# Editing a nanobody against a DUF3791 protein

The target was a DUF3791 domain-containing protein from the FCB group of bacteria, possibly a single domain of it. Its site was mostly helical, with a short loop, and mixed aromatic and aliphatic side chains with acidic ones.

Target sequence: MTYEQLDFTTYCIGLLACRLGMNQRDVYDKLKESSILDDYIVKAYEVLHTFSSDYIADDLLGYMKEKGVIE

Starting nanobody: DVQLVESGGGSVQAGGSLRLSCAASGKTGSVWQMGWFRQAPGKEREGVAAGNTGLGLLYYADSVKGRFTVSLDNAENTVYLQMNSLKPEDTALYYCAAVYSIRRGGRIVNFEAYWGQGTQVTVSS

Predicted structure:
């Protein structure tokens, strides 16, 4: 994991924490346990990181719902 | 292996139009996202327009809204970028990218991202 990938991951956790009304630790745990963090956020960094915050958040929330991580 | 092949780049005067296309070949799978990115000299690569096929989401950078239109042909794994009212500021190397979802038992378990080689767009004043 590069420094830029780590920074982006932290940014995504913040976006989702805001959208879900959850603390960042709980968001991290959900993303890590579901493998969304390692298999999507990190791997797709080069595609995702220049998109708007709203698009990134909508995309990640949609994927979390599809994977059953949230309702 | 997946290959993304861009075409349609070239030189045009300001106010003109170009249509880029990007065809993905070599893998049958679910495309999660396809889109266009650009990089001008001395600048960071930026997302221009993209579509999330799984969720039906569309993205446009503010600088291209109303001028560029992205469209996806899921049957052919092809993404298009219609660029109208081109400006010198749109001059850049334009890349296609795709994120594929990997499924097992109907569930997404992984993703893979792929990039094209880029096609040059030059807009003269």
């Amino acid at each position: 994991m590069t420094y830029e990938q780590l920074d982006f991951t932290t940014y995504c956790i913040g976006l989702l924490a805001c959208r879900l009304g959850m603390n960042q630790r709980d968001v991290y745990d959900k993303l890590k346990e579901s493998s969304i963090l390692d298999d999507y956020i990190v791997k797709a960094y080069e595609v995702l990181h220049t998109f708007s915050s709203d698009y990134i958040a909508d995309d990640l929330l949609g994927y979390m719902k599809e994977k059953g991580v949230i309702e | 292996d997946v290959q993304l092949v861009e075409s349609g780049g070239g030189s045009v005067q300001a106010g003109g139009s170009l249509r880029l296309s990007c065809a993905a070949s070599g893998k049958t799978g679910s495309v999660w996202q396809m889109g266009w990115f650009r990089q001008a000299p001395g600048k960071e690569r930026e997302g221009v327009a993209a579509g999330n096929t799984g969720l039906g989401l569309l993205y446009y950078a503010d600088s291209v809204k109303g001028r560029f239109t992205v469209s996806l042909d899921n049957a052919e794994n092809t993404v298009y970028l219609q660029m109208n009212s081109l400006k010198p500021e749109d001059t850049a190397l334009y890349y296609c990218a795709a994120v594929y979802s990997i499924r097992r038992g109907g569930r997404i378990v992984n993703f893979e991202a792929y990039w094209g080689q880029g096609t040059q767009v030059t807009v003269s004043s």

All structures and binding outcomes here were predicted by computation, and none was measured. Numbering runs sequentially along each chain, without an antibody scheme. Every edit was to the binder, and each candidate was built on and compared with the incumbent, the best design so far.

## Leu57→Trp and Leu58→Gln

In CDR2, Leu57 lay against target Tyr55, Asp58 and Asp59, while Leu58 only grazed that tyrosine. Replacing both was predicted to impair binding severely. No reliable pose emerged, so contacts could not explain why.

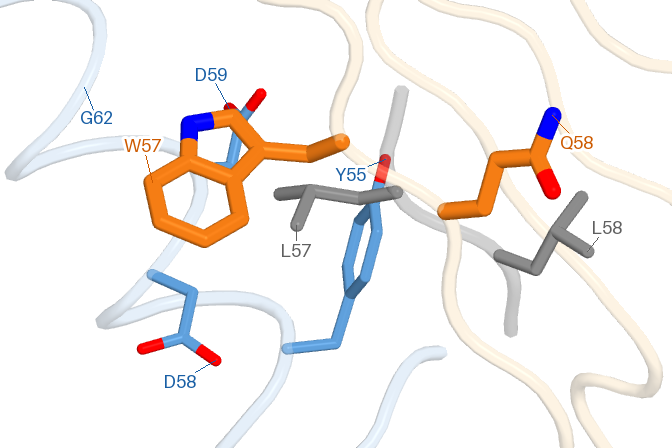
Leu57→Trp and Leu58→Gln near target Tyr55, Asp58 and Asp59, with old side chains gray, new ones orange and target residues blue. The close-ups each come from a single predicted structure, whose polar contacts are dashed; the text follows the consensus of the predictions, so the two can differ.

## Gln33→His, Leu57→Ala and Ile108→Leu

Gln33 in CDR1 hydrogen-bonded to target Tyr40, Tyr55 and Asp59, and Ile108 in CDR3 touched target Tyr63. With both replaced and Leu57 shortened, the candidate scored below the incumbent. His33 kept those bonds and Leu108 that contact, but Ala57 hardly reached the target, suggesting a cost in lost packing.

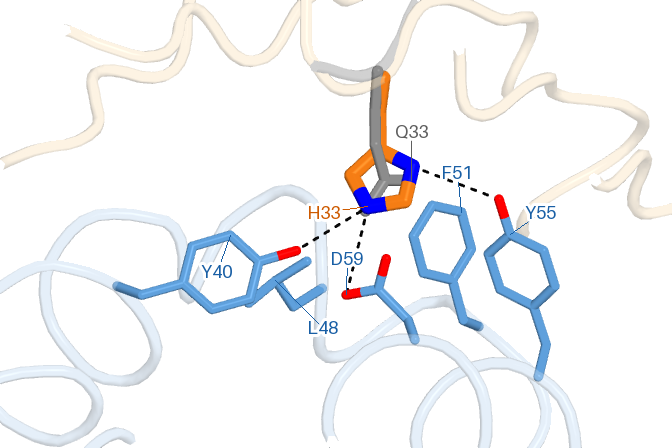
Gln33→His among target Tyr40, Phe51, Tyr55 and Asp59.

## Trp32→Tyr and Gln33→His

Here the histidine edit came with a change at Trp32, which bonded to target Tyr40 and Asp59 and leaned on Tyr40, Tyr63 and Glu66. The modelled interaction got weaker. Tyr32 retained only the packing against target Tyr40, a plausible cost, though His33 may have contributed.

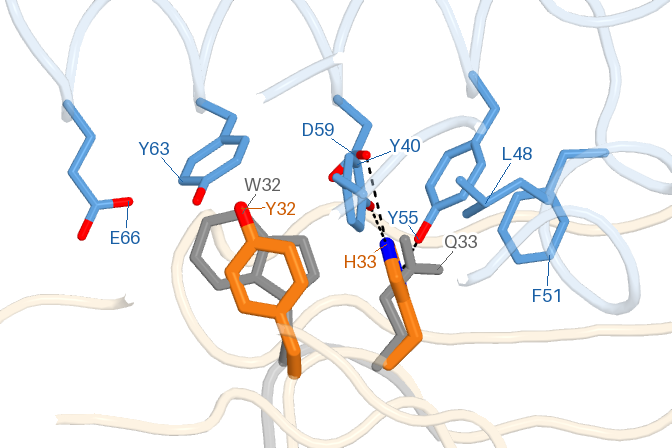
Trp32→Tyr and Gln33→His beside target Tyr40, Asp59 and Tyr63.

## Gly54→His and Leu58→Thr

Gly54 in CDR2 had no stable partner, and Leu58 skimmed target Tyr55. These edits were predicted to improve binding and were carried forward. His54 hydrogen-bonded to target Glu66 while Thr58 stayed peripheral, so reaching that carboxylate seemed the likelier benefit.

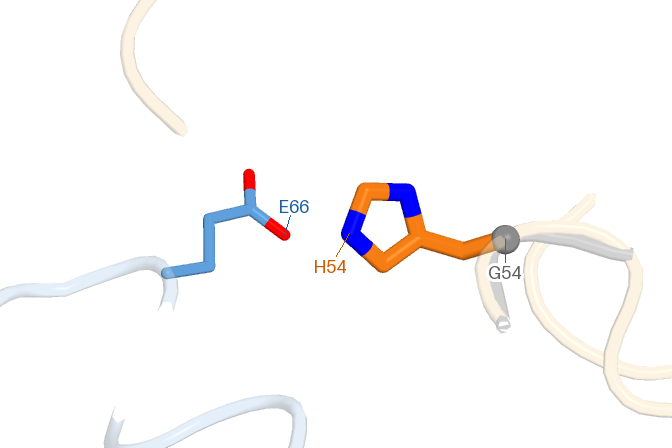
Gly54→His with target Glu66.

## Leu55→Asn and Asn110→Thr

Leu55 in CDR2 rested on target Asp59 and Gly62, and Asn110 in CDR3 bonded to target Lys43. The candidate scored above the incumbent and replaced it. Both new residues made only glancing contacts. A polar amide perhaps suited the acidic surroundings better than leucine, but neither edit was tested alone.

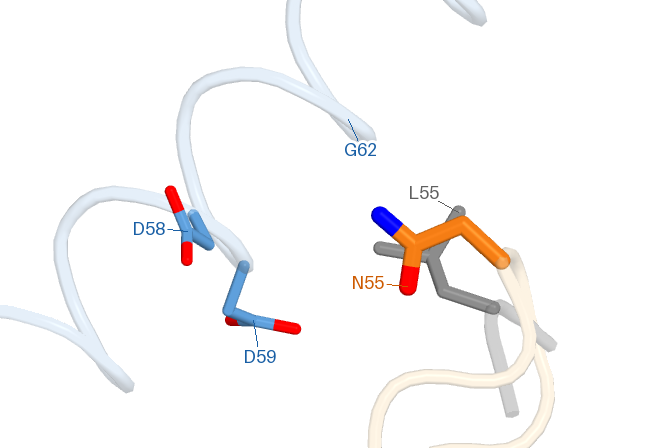
Leu55→Asn near target Asp58, Asp59 and Gly62.

## Trp32→Lys, Asn52→Leu and His54→Tyr

In the new incumbent, Trp32 contacted target Tyr40 and Tyr63, while binder Asn52 and His54 both bonded to target Asp59. Changing all three was expected to hurt greatly. Lys32 formed a salt bridge to that aspartate, which apparently could not repay the hydrogen bonds lost at all three positions.

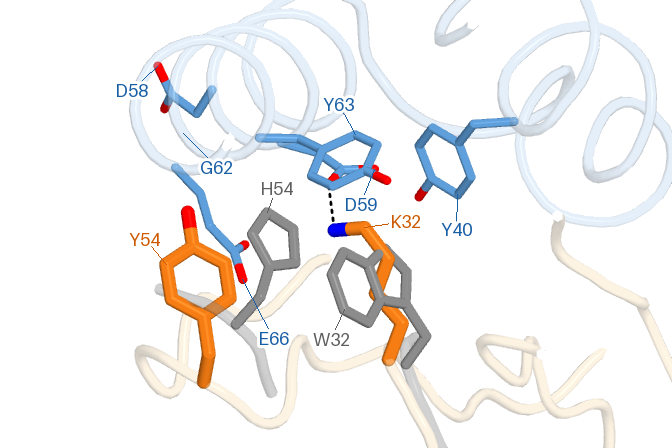
Trp32→Lys and His54→Tyr around target Tyr40, Asp59 and Tyr63.

## Val99→Thr and Phe111→Leu

Within CDR3, Val99 covered target Ala44 and Val47, and Phe111 met target Asp39, Tyr40 and Tyr63. The modelled interaction became much weaker. The pose shifted, Thr99 left the hydrophobic patch, and binder Trp32 lost target Tyr40. Either the added polarity or the missing ring could have unseated the loop.

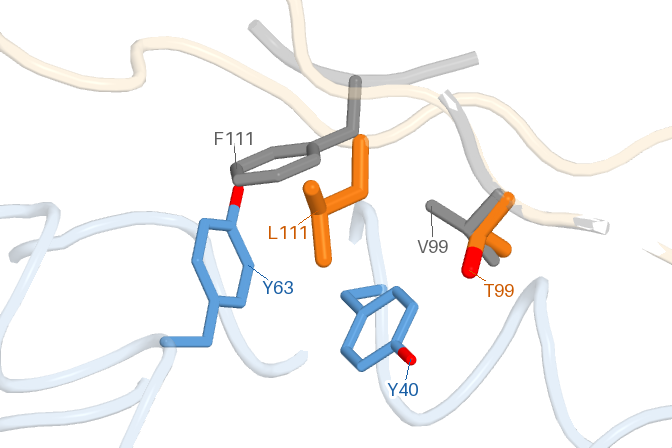
Val99→Thr and Phe111→Leu near target Tyr40 and Tyr63, with the old binder overlaid on the new pose.

## Gln33→Met and Asn52→Met

Both binder residues hydrogen-bonded to target Tyr55 and Asp59, and Gln33 also to target Tyr40. The double methionine candidate scored far below the incumbent. Both new side chains reached target Phe51, but that packing probably did not compensate for removing both amides together.

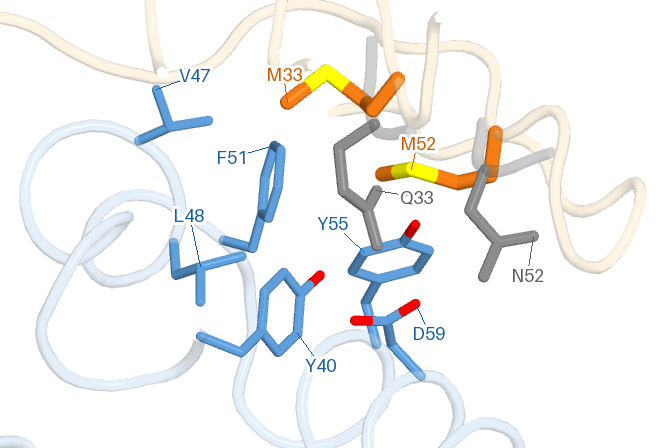
Gln33→Met and Asn52→Met among target Val47, Phe51, Tyr55 and Asp59.

## Asn55→Tyr, Ala97→Pro and Phe111→Leu

Asn55 brushed target Asp58, Asp59 and Gly62, Ala97 touched target Val47, and Phe111 lay against target Tyr40 and Tyr63. The edits were predicted to impair binding sharply. No dependable pose remained, so any distortion of the CDR3 base by proline was only a guess.

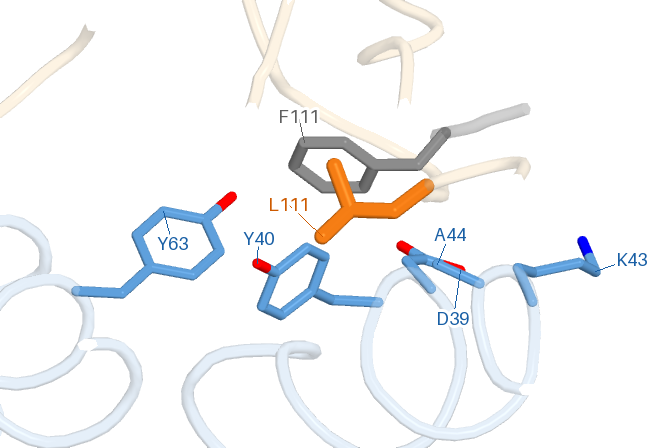
Phe111→Leu near target Asp39, Tyr40 and Tyr63, with the variant overlaid on the earlier pose.

## Ala113→Met and Tyr114→Gly

At the end of CDR3, Ala113 fitted against target Ala44 and Val47, and Tyr114 grazed that valine. This pair was expected to hurt badly. Met113 kept only target Ala44, and binder Trp115 lost its bond to target Glu46. Added bulk beside a flexible glycine may have disturbed the segment.

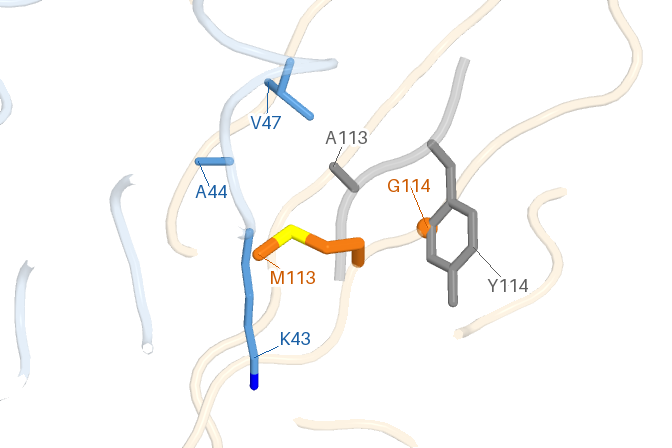
Ala113→Met and Tyr114→Gly beside target Lys43, Ala44 and Val47.

## Ala50→Gly and Leu57→Phe

Both CDR2 residues touched target Tyr55, and the leucine also covered target Asp58 and Asp59. The modelled interaction weakened. Gly50 made no lasting contact and Phe57 retained only target Asp58, so uncovering the tyrosine was a likely cause.

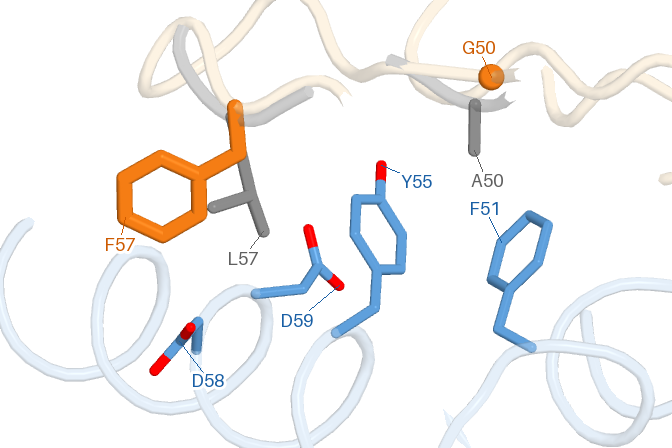
Ala50→Gly and Leu57→Phe near target Phe51, Tyr55 and Asp58.

## Ala50→Ser and Tyr59→Phe

Binder Ala50 and Tyr59 both rested on target Tyr55. The candidate scored about level with the incumbent, which stayed. Both replacements preserved that contact and Ser50 added target Phe51, suggesting that these hydroxyl changes mattered little.

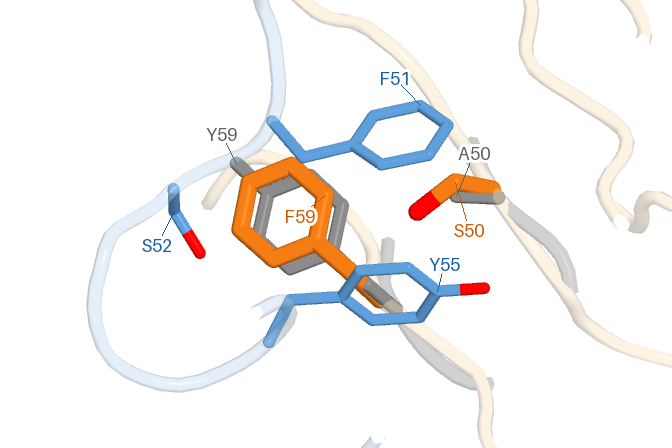
Ala50→Ser and Tyr59→Phe with target Phe51, Ser52 and Tyr55.

## Gly51→Asp and Asn52→Gly

Both CDR2 residues made backbone hydrogen bonds to target Tyr55, and the asparagine also bonded to target Asp59. Predicted binding was greatly impaired. Asp51 found no steady partner and Gly52 scarcely met the tyrosine, so the lost bonds were probably responsible.

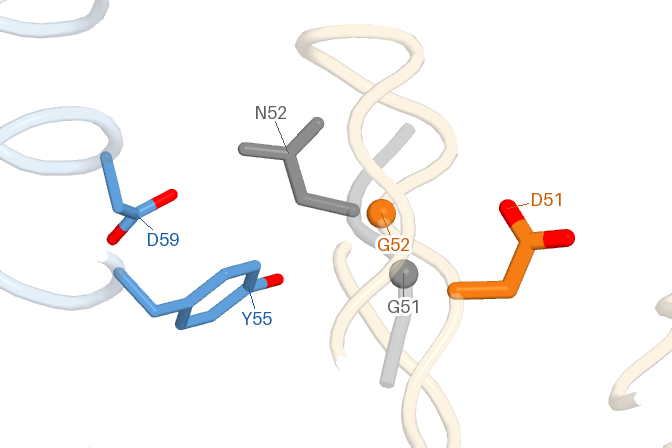
Gly51→Asp and Asn52→Gly beside target Tyr55 and Asp59.

## Gln33→Asn, Leu57→Ile and Phe111→Leu

Gln33 and Leu57 both engaged target Tyr55, while Phe111 met target Asp39, Tyr40 and Tyr63. The candidate scored far below the incumbent. Asn33 and Ile57 both lost target Tyr55, and binder Trp32 again lost target Tyr40. Similar chemistry apparently could not substitute for side-chain length and shape.

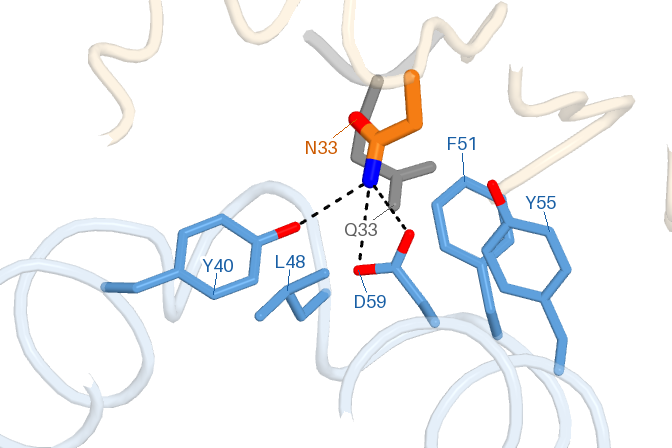
Gln33→Asn among target Tyr40, Tyr55 and Asp59.

## Leu57→Ser and Tyr114→Phe

Leu57 spanned target Tyr55, Asp58 and Asp59, whereas Tyr114 only brushed target Val47. The modelled interaction got far weaker. Ser57 just grazed target Tyr55 and Phe114 had no stable contact, pointing to the leucine as the larger loss.

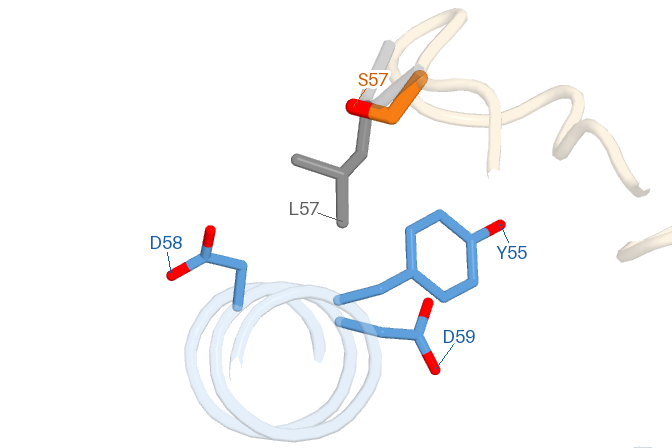
Leu57→Ser near target Tyr55, Asp58 and Asp59.

## Trp32→Phe, Gly51→Met and Tyr59→Trp

Trp32 bonded to target Tyr40 and pressed against it and Tyr63, while binder Gly51 and Tyr59 contacted target Tyr55. Predicted binding was essentially unchanged, and the edits were not kept. The aromatic packing survived, as did the backbone bond from Met51, so the bond lost with Phe32 seemed dispensable here.

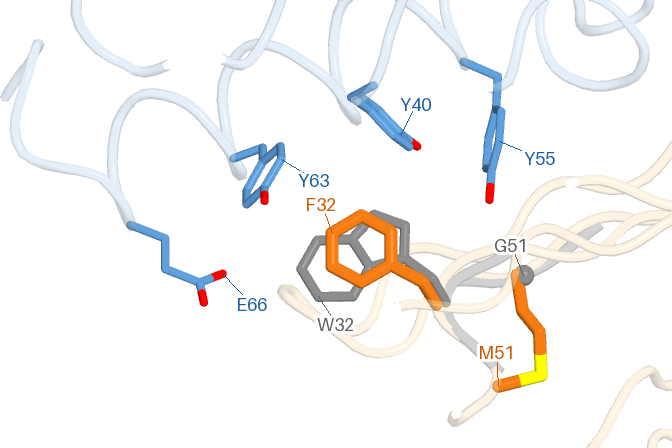
Trp32→Phe and Gly51→Met with target Tyr40, Tyr55 and Tyr63.

## Ala50→Leu, Leu57→Arg and Ala98→Tyr

Ala50 and Leu57 lay on target Tyr55, and Ala98 in CDR3 skimmed target Val47. Enlarging all three was expected to hurt severely. Arg57 gained a salt bridge to target Asp58, but Tyr98 had no steady contact and binder Gly51 lost its backbone bond. The extra bulk may have spoiled the fit.

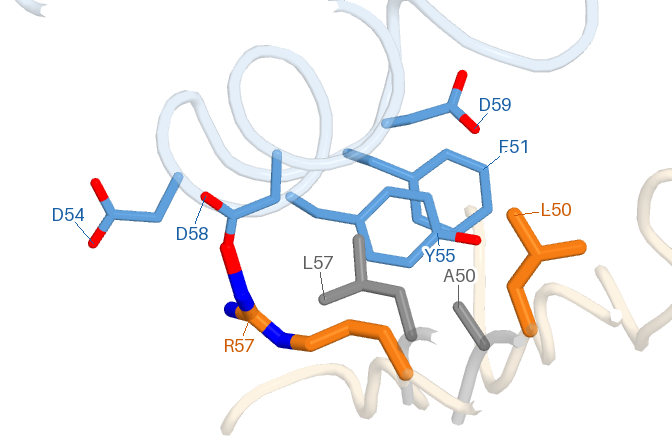
Ala50→Leu and Leu57→Arg around target Phe51, Tyr55 and Asp58.

## Val31→Ile, Gln33→Ile and Val99→Leu

Val31 had no stable contact, Gln33 bonded to target Tyr40, Tyr55 and Asp59, and Val99 covered target Ala44 and Val47. The modelled interaction got stronger, making this candidate the incumbent. Ile33 traded those bonds for contact with target Val47, Leu99 held the same patch, and Ile31 remained uninvolved. Better hydrophobic coverage plausibly outweighed the lost bonds, though no edit was isolated.

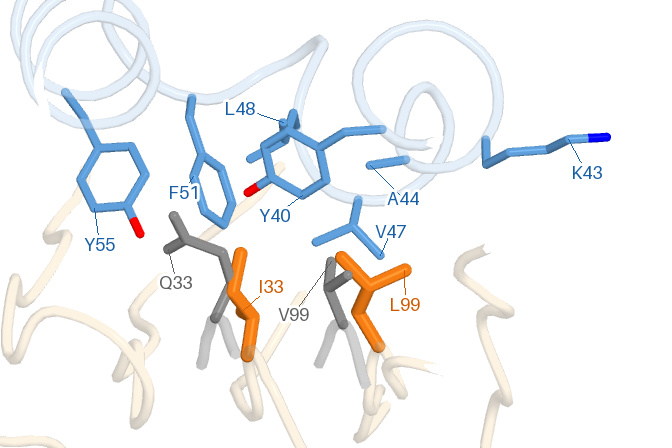
Gln33→Ile and Val99→Leu near target Tyr40, Ala44 and Val47.

## Asn52→Phe, Leu57→Gly and Tyr59→His

Asn52 bonded to target Tyr55 and Asp59, Leu57 lay over both, and Tyr59 touched target Phe51, Ser52 and Tyr55. The candidate scored far below the incumbent. His59 added a bond to the backbone of target Ser52, but Phe52 lost the amide's bonds and Gly57 lost contact, probably much greater costs.

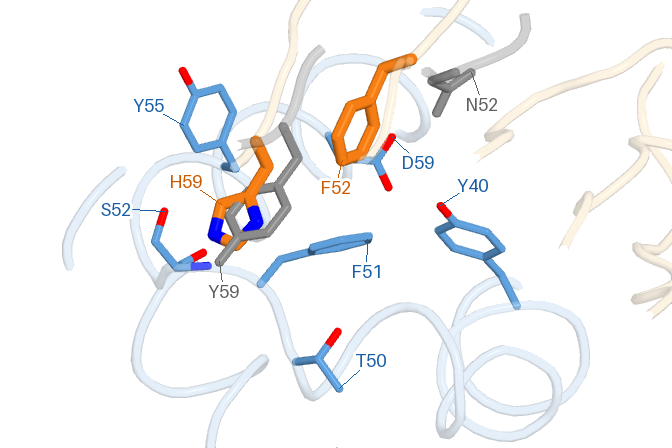
Asn52→Phe and Tyr59→His beside target Phe51, Ser52, Tyr55 and Asp59.

## The final design and what the target favored

The best design carried Val31→Ile, Gln33→Ile, Gly54→His, Leu55→Asn, Leu58→Thr, Val99→Leu and Asn110→Thr. It scored far above the start, with a confidently predicted interface.

Final sequence: DVQLVESGGGSVQAGGSLRLSCAASGKTGSIWIMGWFRQAPGKEREGVAAGNTHNGLTYYADSVKGRFTVSLDNAENTVYLQMNSLKPEDTALYYCAALYSIRRGGRIVTFEAYWGQGTQVTVSS

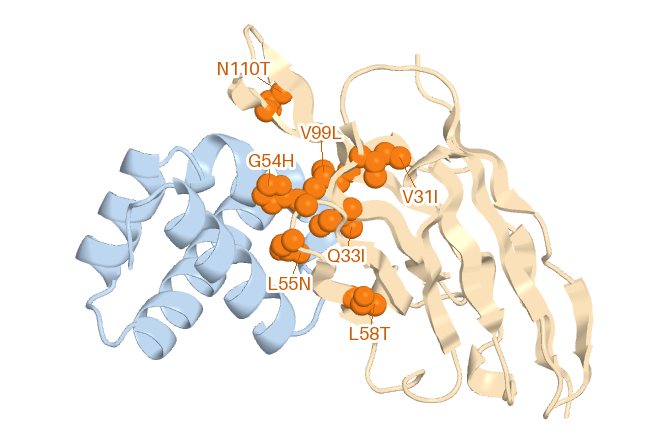
The final complex, with the target pale blue, the binder pale orange and side chains that differ from the start as orange spheres.

The predictions favored neutral hydrogen-bonding side chains facing the target's acids: binder Asn52 and Asn55 at target Asp59, and binder His54 at target Glu66. Around target Ala44 and Val47 they favored the binder's aliphatic pair, Ile33 and Leu99. Aromatic rings at binder positions 32 and 111 suited target Tyr40 and Tyr63, while binder Leu57 and an aromatic at position 59 covered target Tyr55.

Edits always came in groups, so the warnings rested on recurring patterns. Every candidate that replaced binder Asn52 or Leu57, or put leucine at 111, scored lower, and new salt bridges did not rescue those that gained them. The predictions favored keeping those three residues and avoiding glycine substitutions that strip packing from target Tyr55.